Interviewer: What is the target?

Designer: It is a bacterial protein containing a nucleotidyltransferase domain, and the sequence here may be just one domain of it.

Interviewer: The target sequence is MTPQTAIDTAVSQVVASSHPSRIIMFGSRAQGTETADSDLDILVIERHISSKVKEMVRLRQAVGNIGMAVDIMVASEKEVEEWGSLPGTALYWAIREGKVLYEAPH

The starting design, a 77-residue minibinder, is SEEERIRRMLREARESSVDLERKVEVQMKYFPDDPDVRRLYEAVKAGTIEEGLAYNRAPYIVYKYKRRLREIERERQ

The two are predicted to dock like this:
């Protein structure tokens, strides 16, 4: 499985398993500095999240084994508004430097 | 080496991925002198940080060290 095919699979599985408003890739793969061993770092933004831990586990299971390590963050739209401009958070990094892989229709 | 220490921290932190207290313990184990690491560790242990925010600061520390690892690799090229 090529890296791009693996990324596309992860996005498809997340979309099939949730109702994300956005999926953002960040980290080395978004910056073009990745190696073959680099993680896939993705932020999944949803309108509402009842349990962050349960949602992270559920989405990681939904992505499954795609031949690379996957780190999934989840955030609600409210959390993005509250902490998305706060330096020293992964939300700040993901929004500022990430690549949008999926955005839901209006 | 710094490189090996970062790599060990990243592997061990991944193994504890959703357990916030374990994750901050791993980060503290490997980089106790980093102010970001110490502040997060203390706030999580004291229960003075909102959980959602802690789940955003811990991955930032991971990505900071992933960046440092890449700097080390470039310096060796």
């Amino acid at each position: 499985m090529t890296p791009q095919t693996a990324i596309d699979t992860a996005v498809s599985q997340v979309v099939a398993s949730s109702h994300p408003s956005r999926i953002i890739m960040f980290g080395s793969r978004a910056q073009g500095t990745e190696t073959a061993d680099s993680d896939l770092d993705i932020l999944v933004i949803e309108r509402h999240i009842s349990s962050k831990v349960k949602e992270m586990v559920r989405l990681r299971q939904a992505v499954g084994n795609i031949g690379m390590a996957v780190d999934i963050m989840v955030a609600s739209e409210k959390e993005v508004e509250e902490w998305g401009s706060l330096p020293g958070t992964a939300l700040y990094w993901a929004i500022r430097e990430g690549k949008v892989l999926y955005e839901a229709p209006h | 080496s710094e490189e090996e220490r970062i790599r060990r921290m990243l592997r061990e932190a991944r193994e504890s991925s959703v357990d916030l207290e374990r994750k901050v313990e791993v980060q503290m184990k490997y980089f106790p002198d980093d102010p970001d690491v110490r502040r997060l560790y203390e706030a999580v242990k004291a229960g003075t940080i909102e959980e959602g925010l802690a789940y955003n600061r811990a991955p930032y520390i991971v990505y900071k060290y992933k960046r440092r690892l890449r700097e080390i690799e470039r310096e060796r090229q």

Where on the target does it sit?

Designer: The site spans strands, loops and helices. It includes an acidic cluster of D39, D41 and D71, nonpolar side chains such as V53, M73, W83 and W93, and a loop running from L86 to T89. The binder meets it mainly with its fourth helix. All the structures and outcomes here are computed predictions, with no binding measured in an experiment.

Interviewer: Each step makes one swap in the binder and is compared with the parent sequence, the best design so far. What happens with Y60->W?

Designer: Predicted binding is about level, so the parent sequence stays. From the fourth helix, Y60 rests against the target's G88, T89 and W93. Tryptophan keeps all three and adds A90. A larger aromatic ring seems to fit, though the extra contact brings no clear benefit.

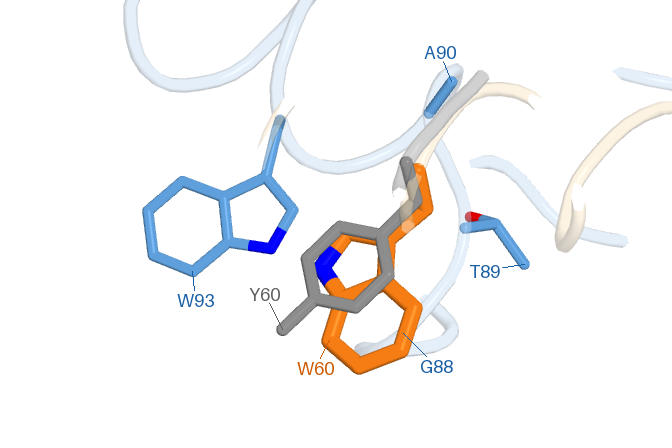
Y60->W beside target G88, T89, A90 and W93, with the old side chain gray, the new one orange and target residues blue. Throughout, dashed lines are the polar contacts of just the one model drawn; some don't hold up in repeat predictions, and the text doesn't count them.

Interviewer: And R57->F, on the same helix?

Designer: That is a large predicted loss. R57 hydrogen-bonds to the backbone of target P87 and G88 and lies against T89. A phenylalanine side chain cannot donate such bonds, which may be why the variant has no reliable placement on the target.

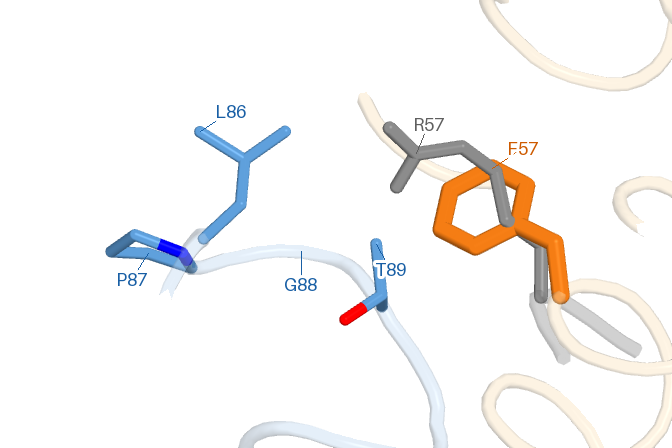
R57->F near the target loop of L86, P87, G88 and T89.

Interviewer: How does Y60->L fare?

Designer: The predicted loss is large, and the binding geometry becomes uncertain. Leucine is hydrophobic, but it lacks the broad, flat face that tyrosine and tryptophan both lay against target G88, T89 and W93. Shape probably matters here.

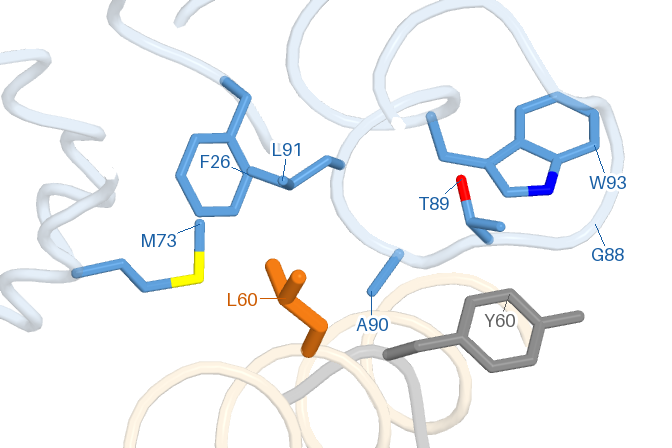
Y60->L with nearby target residues, including G88, T89, A90 and W93.

Interviewer: What about L53->Y?

Designer: It gives a predicted loss. L53, also on the fourth helix, packs against the target's W83. With tyrosine, the binder has no dependable pose. The ring may suit that space less well than leucine does, though I cannot point to a particular clash.

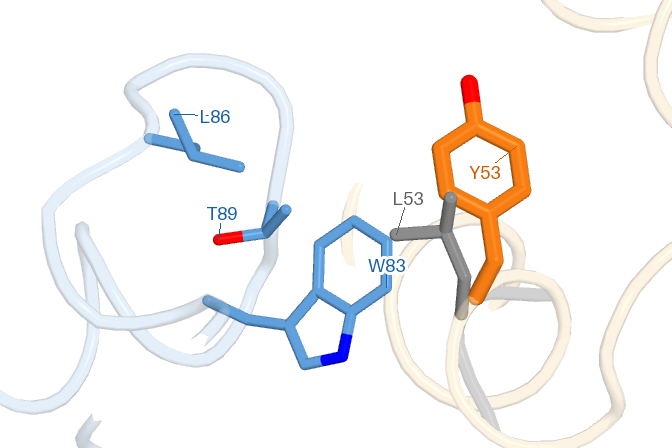
L53->Y next to target W83, L86 and T89.

Interviewer: Over on the first helix, what does R14->E do?

Designer: A loss is predicted. R14 forms salt bridges with the target's D39 and D71. Glutamate would bring a negative charge up to those aspartates, so repulsion is the likely cause, although the variant's position is too uncertain to show it.

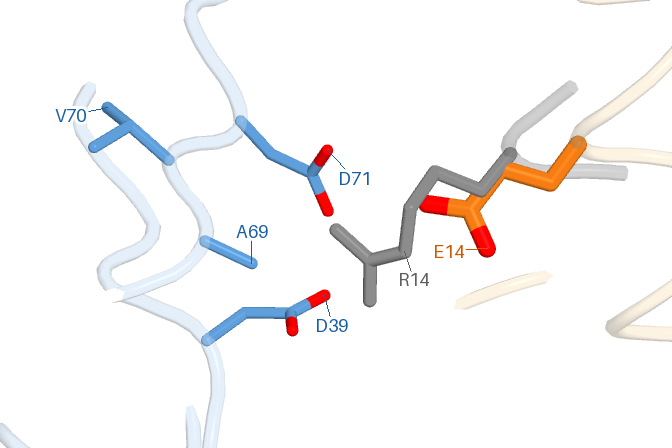
R14->E with target D39, A69, V70 and D71.

Interviewer: And E50->Y, in a binder loop?

Designer: It brings a large predicted loss, with no trustworthy pose. E50 lies against target W83 and close to the like charge of E82. Removing that repulsion and offering W83 an aromatic partner sounds helpful, so the contacts do not explain this result.

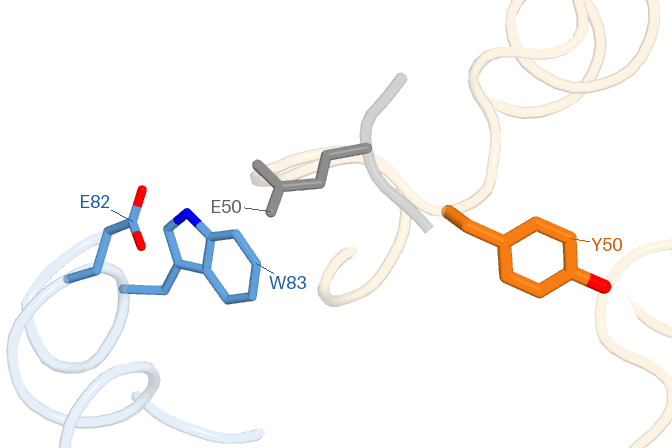
E50->Y, overlaid on the parent's pose, beside target E82 and W83.

Interviewer: Back on the fourth helix, how does Y63->S turn out?

Designer: As a large predicted loss. Y63 only grazes the target's F26, yet with serine the binder is no longer placed with confidence. Such a light contact hardly accounts for that. The ring may fill space or support the binder's own structure.

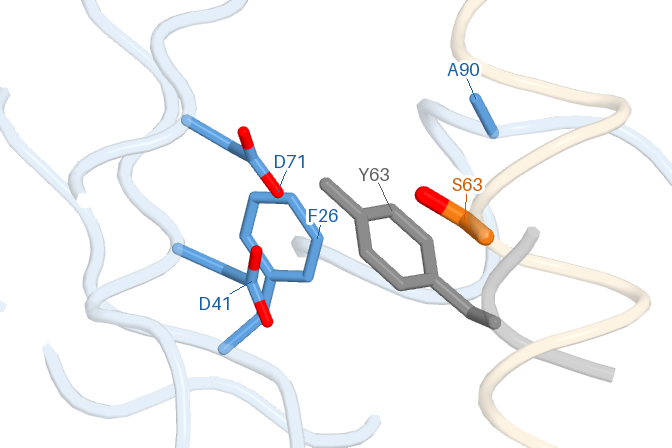
Y63->S among target F26, D41, D71 and A90.

Interviewer: What comes of L53->M?

Designer: Another large predicted loss, again without a clear pose. Methionine keeps the nonpolar character but is unbranched and more flexible. Taken with tyrosine, it suggests that the contact with target W83 depends on leucine's particular shape.

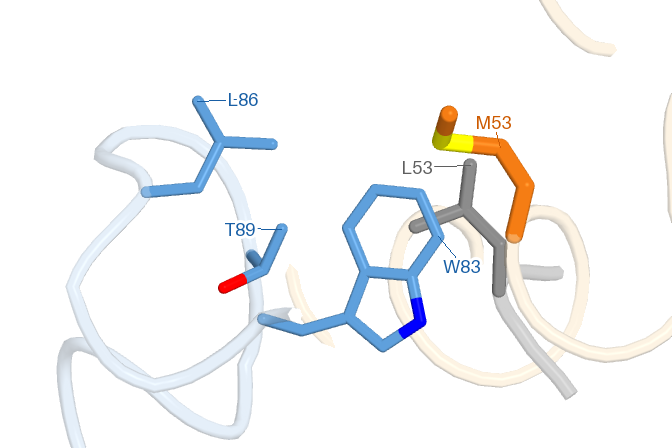
L53->M beside target W83, L86 and T89.

Interviewer: And Y60->I?

Designer: The prediction shows a large loss and leaves the binding mode unresolved. Like leucine, isoleucine offers no ring to spread over target G88, T89 and W93. Both aromatic residues work here and both aliphatic ones lose, which points to a need for a flat surface.

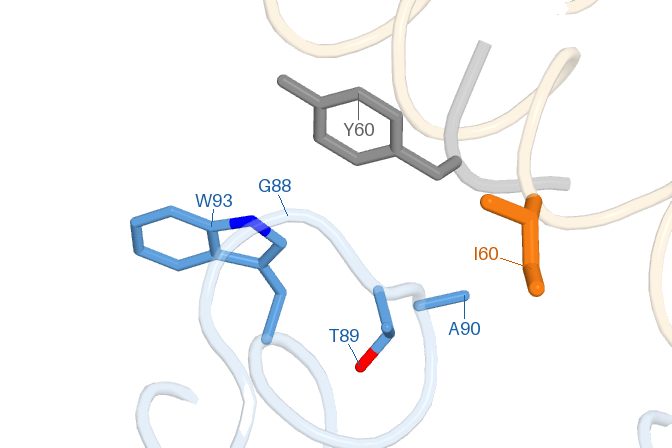
Y60->I against target G88, T89, A90 and W93.

Interviewer: What does Y55->R change?

Designer: Predicted binding is essentially unchanged, and the parent sequence is kept. Y55, on the fourth helix, packs against target K52, V53 and M56, whereas arginine merely brushes V53. Since giving up that packing costs so little, I infer that it carries little of this interface.

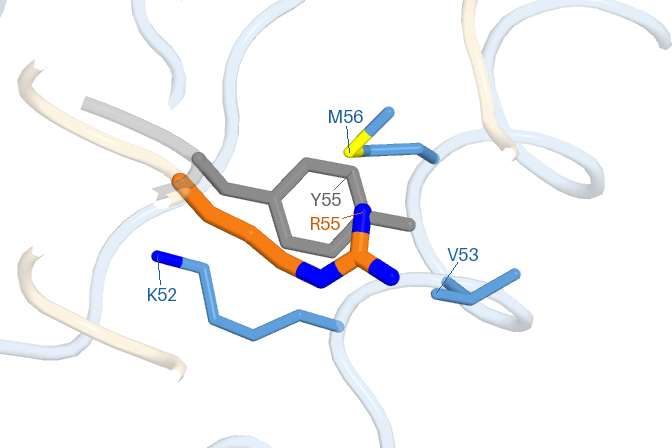
Y55->R alongside target K52, V53 and M56.

Interviewer: How about Y63->R?

Designer: That is a predicted loss, though a smaller one than with serine. The tyrosine's light touch on target F26 gives way to an uncertain pose. Arginine may replace some of the ring's bulk, but neither replacement stands in for it, and the contacts leave the reason open.

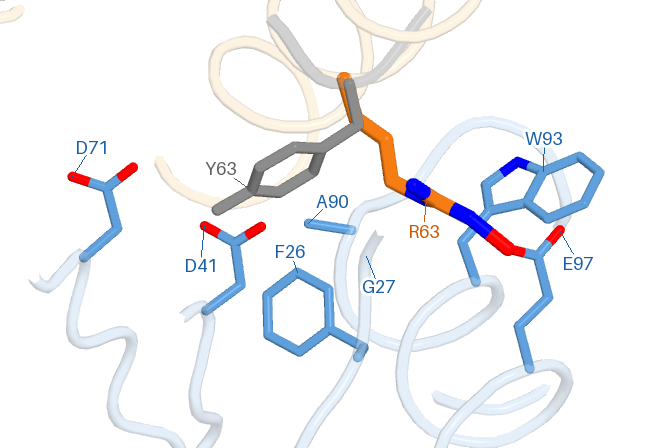
Y63->R with surrounding target residues, including F26, D41, D71, W93 and E97.

Interviewer: And R57->W?

Designer: A large loss is predicted, and the variant cannot be placed reliably. Tryptophan has a hydrogen-bond donor, but it is fixed in a rigid ring. With both aromatic swaps losing, arginine's flexible reach to the backbone of target P87 and G88 looks important.

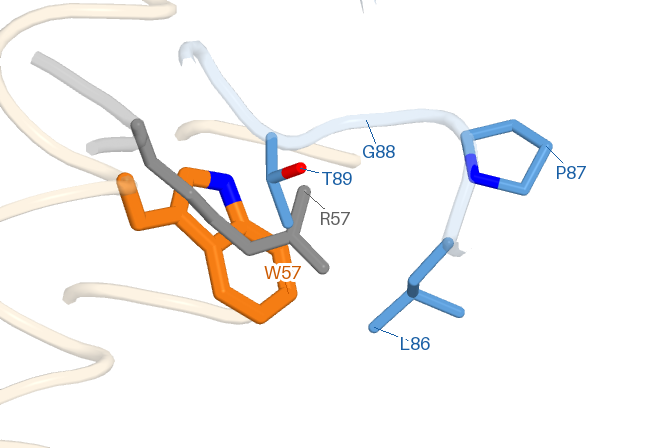
R57->W by target L86, P87, G88 and T89.

Interviewer: What is the outcome of P59->E?

Designer: It is a predicted gain, and this variant becomes the parent sequence. P59 sits in the fourth helix against target M73 and A90, and glutamate keeps only the M73 contact. Elsewhere, binder E50 is no longer close to the like charge of target E82. That relief may help. So may removing a proline, which lacks the backbone NH used in helical hydrogen bonding. No new contact accounts for the gain.

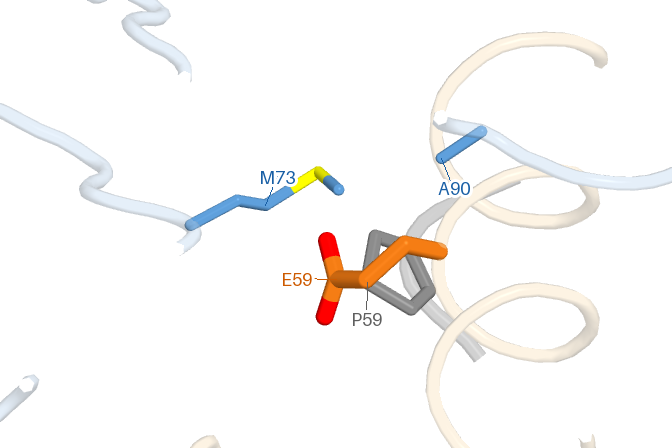
P59->E next to target M73 and A90.

Interviewer: With E59 in place, what does V18->D do?

Designer: It produces a predicted loss. V18, in a binder loop, packs against the target's V53, while aspartate scarcely reaches it. Binder Y55 also loses its packing on target K52 and M56. A charged group probably suits this nonpolar patch poorly and may loosen that edge of the interface.

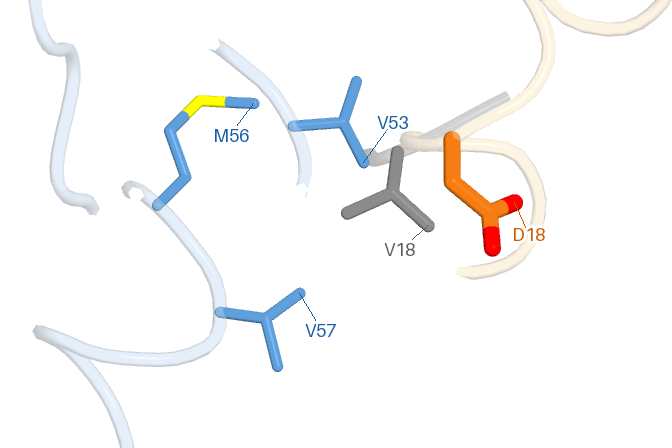
V18->D near target V53, M56 and V57.

Interviewer: What about L53->I?

Designer: The result is a large predicted loss, with no convincing pose to replace leucine's packing on target W83. Isoleucine has the same atoms, but it branches nearer the backbone and is less favorable in helices. Tyrosine, methionine and isoleucine all fall short, so the fit appears specific to leucine.

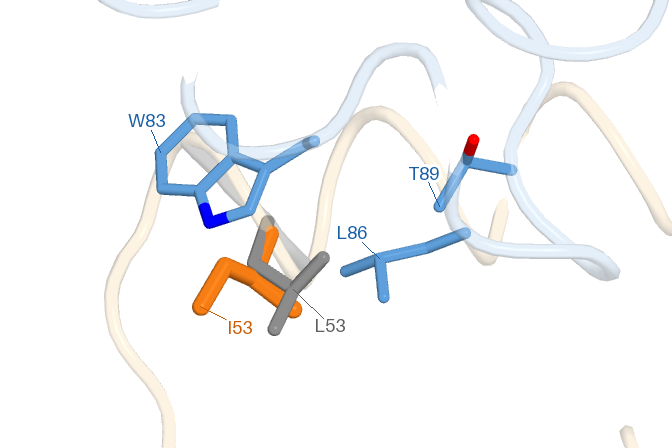
L53->I, overlaid on the parent's pose, with target W83, L86 and T89.

Interviewer: And K66->H?

Designer: For that one the predicted loss is large. From the fourth helix, K66 makes salt bridges with target D39, D41 and D71. Histidine is shorter and mostly uncharged at neutral pH, so it probably cannot satisfy that cluster. The variant's placement is left in doubt.

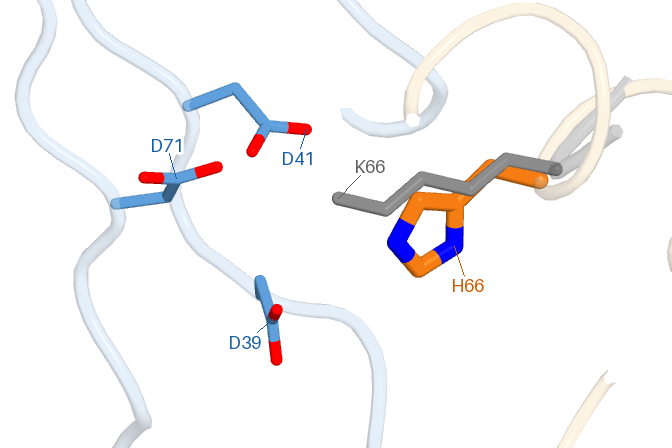
K66->H facing target D39, D41 and D71.

Interviewer: How does N56->F fare?

Designer: It delivers a large predicted gain and becomes the parent sequence. N56, on the fourth helix, packs against target T89 and L91, hydrogen-bonds to the L91 backbone, and makes a backbone-to-backbone hydrogen bond with A90. Phenylalanine gives up the bond to L91 but keeps the rest, and it adds packing on M73, A75, E79 and W83. Binder Y55 also gains a contact with M73. The ring seems to fill a largely nonpolar pocket that asparagine leaves partly empty, which would outweigh the lost bond.

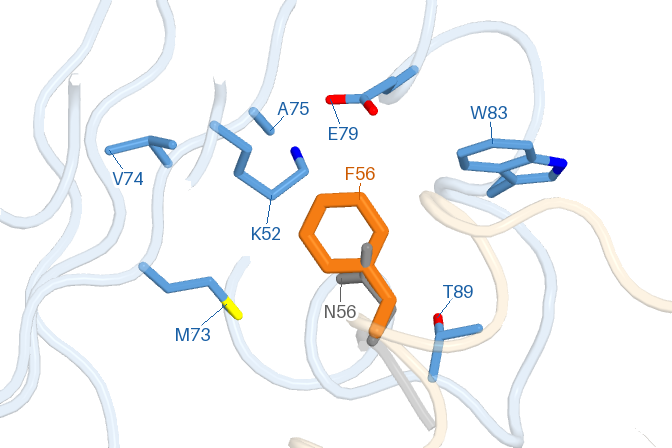
N56->F among target residues including M73, A75, E79, W83 and T89.

Interviewer: Which design comes out best overall?

Designer: The one carrying P59->E/N56->F, a large predicted gain over the start, with a confidently modelled interface. Its sequence is SEEERIRRMLREARESSVDLERKVEVQMKYFPDDPDVRRLYEAVKAGTIEEGLAYFRAEYIVYKYKRRLREIERERQ

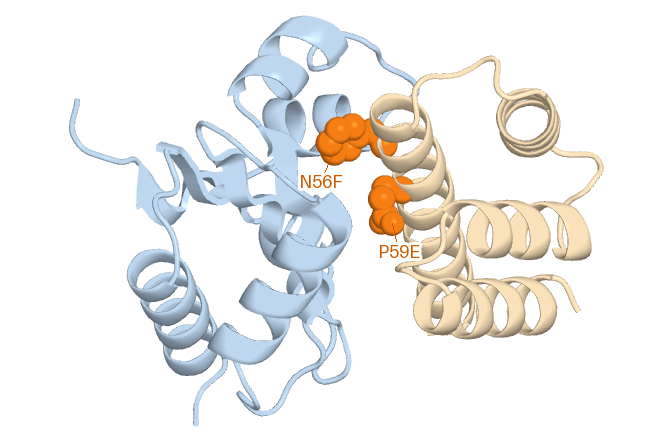
The whole final complex, with the target pale blue, the binder pale orange and the side chains that differ from the start as orange spheres.

Interviewer: So what does this target want from a binder?

Designer: The predictions favor a closely fitted nonpolar center on the fourth helix. That means phenylalanine at binder position 56, reaching target M73, A75, W83 and L91, leucine at 53 against W83, and an aromatic ring at 60 over G88, T89 and W93. Glutamate is preferred to proline at 59. Tyrosine is favored at 63, where in the final design it packs on target W93 and hydrogen-bonds to E97.

Around that center, they favor long, positively charged side chains: binder R14 and K66 for the target's aspartate cluster, and R57 for the backbone around G88. Binder V18 is best left nonpolar, while position 55 accepts tyrosine or arginine. E50 is worth keeping over tyrosine, even though it is close to target E82 again in the final design.

They argue against an acid at binder positions 14 or 18, aromatics at 57, aliphatic side chains at 60 and histidine at 66. At 53, even close relatives of leucine are predicted to weaken binding.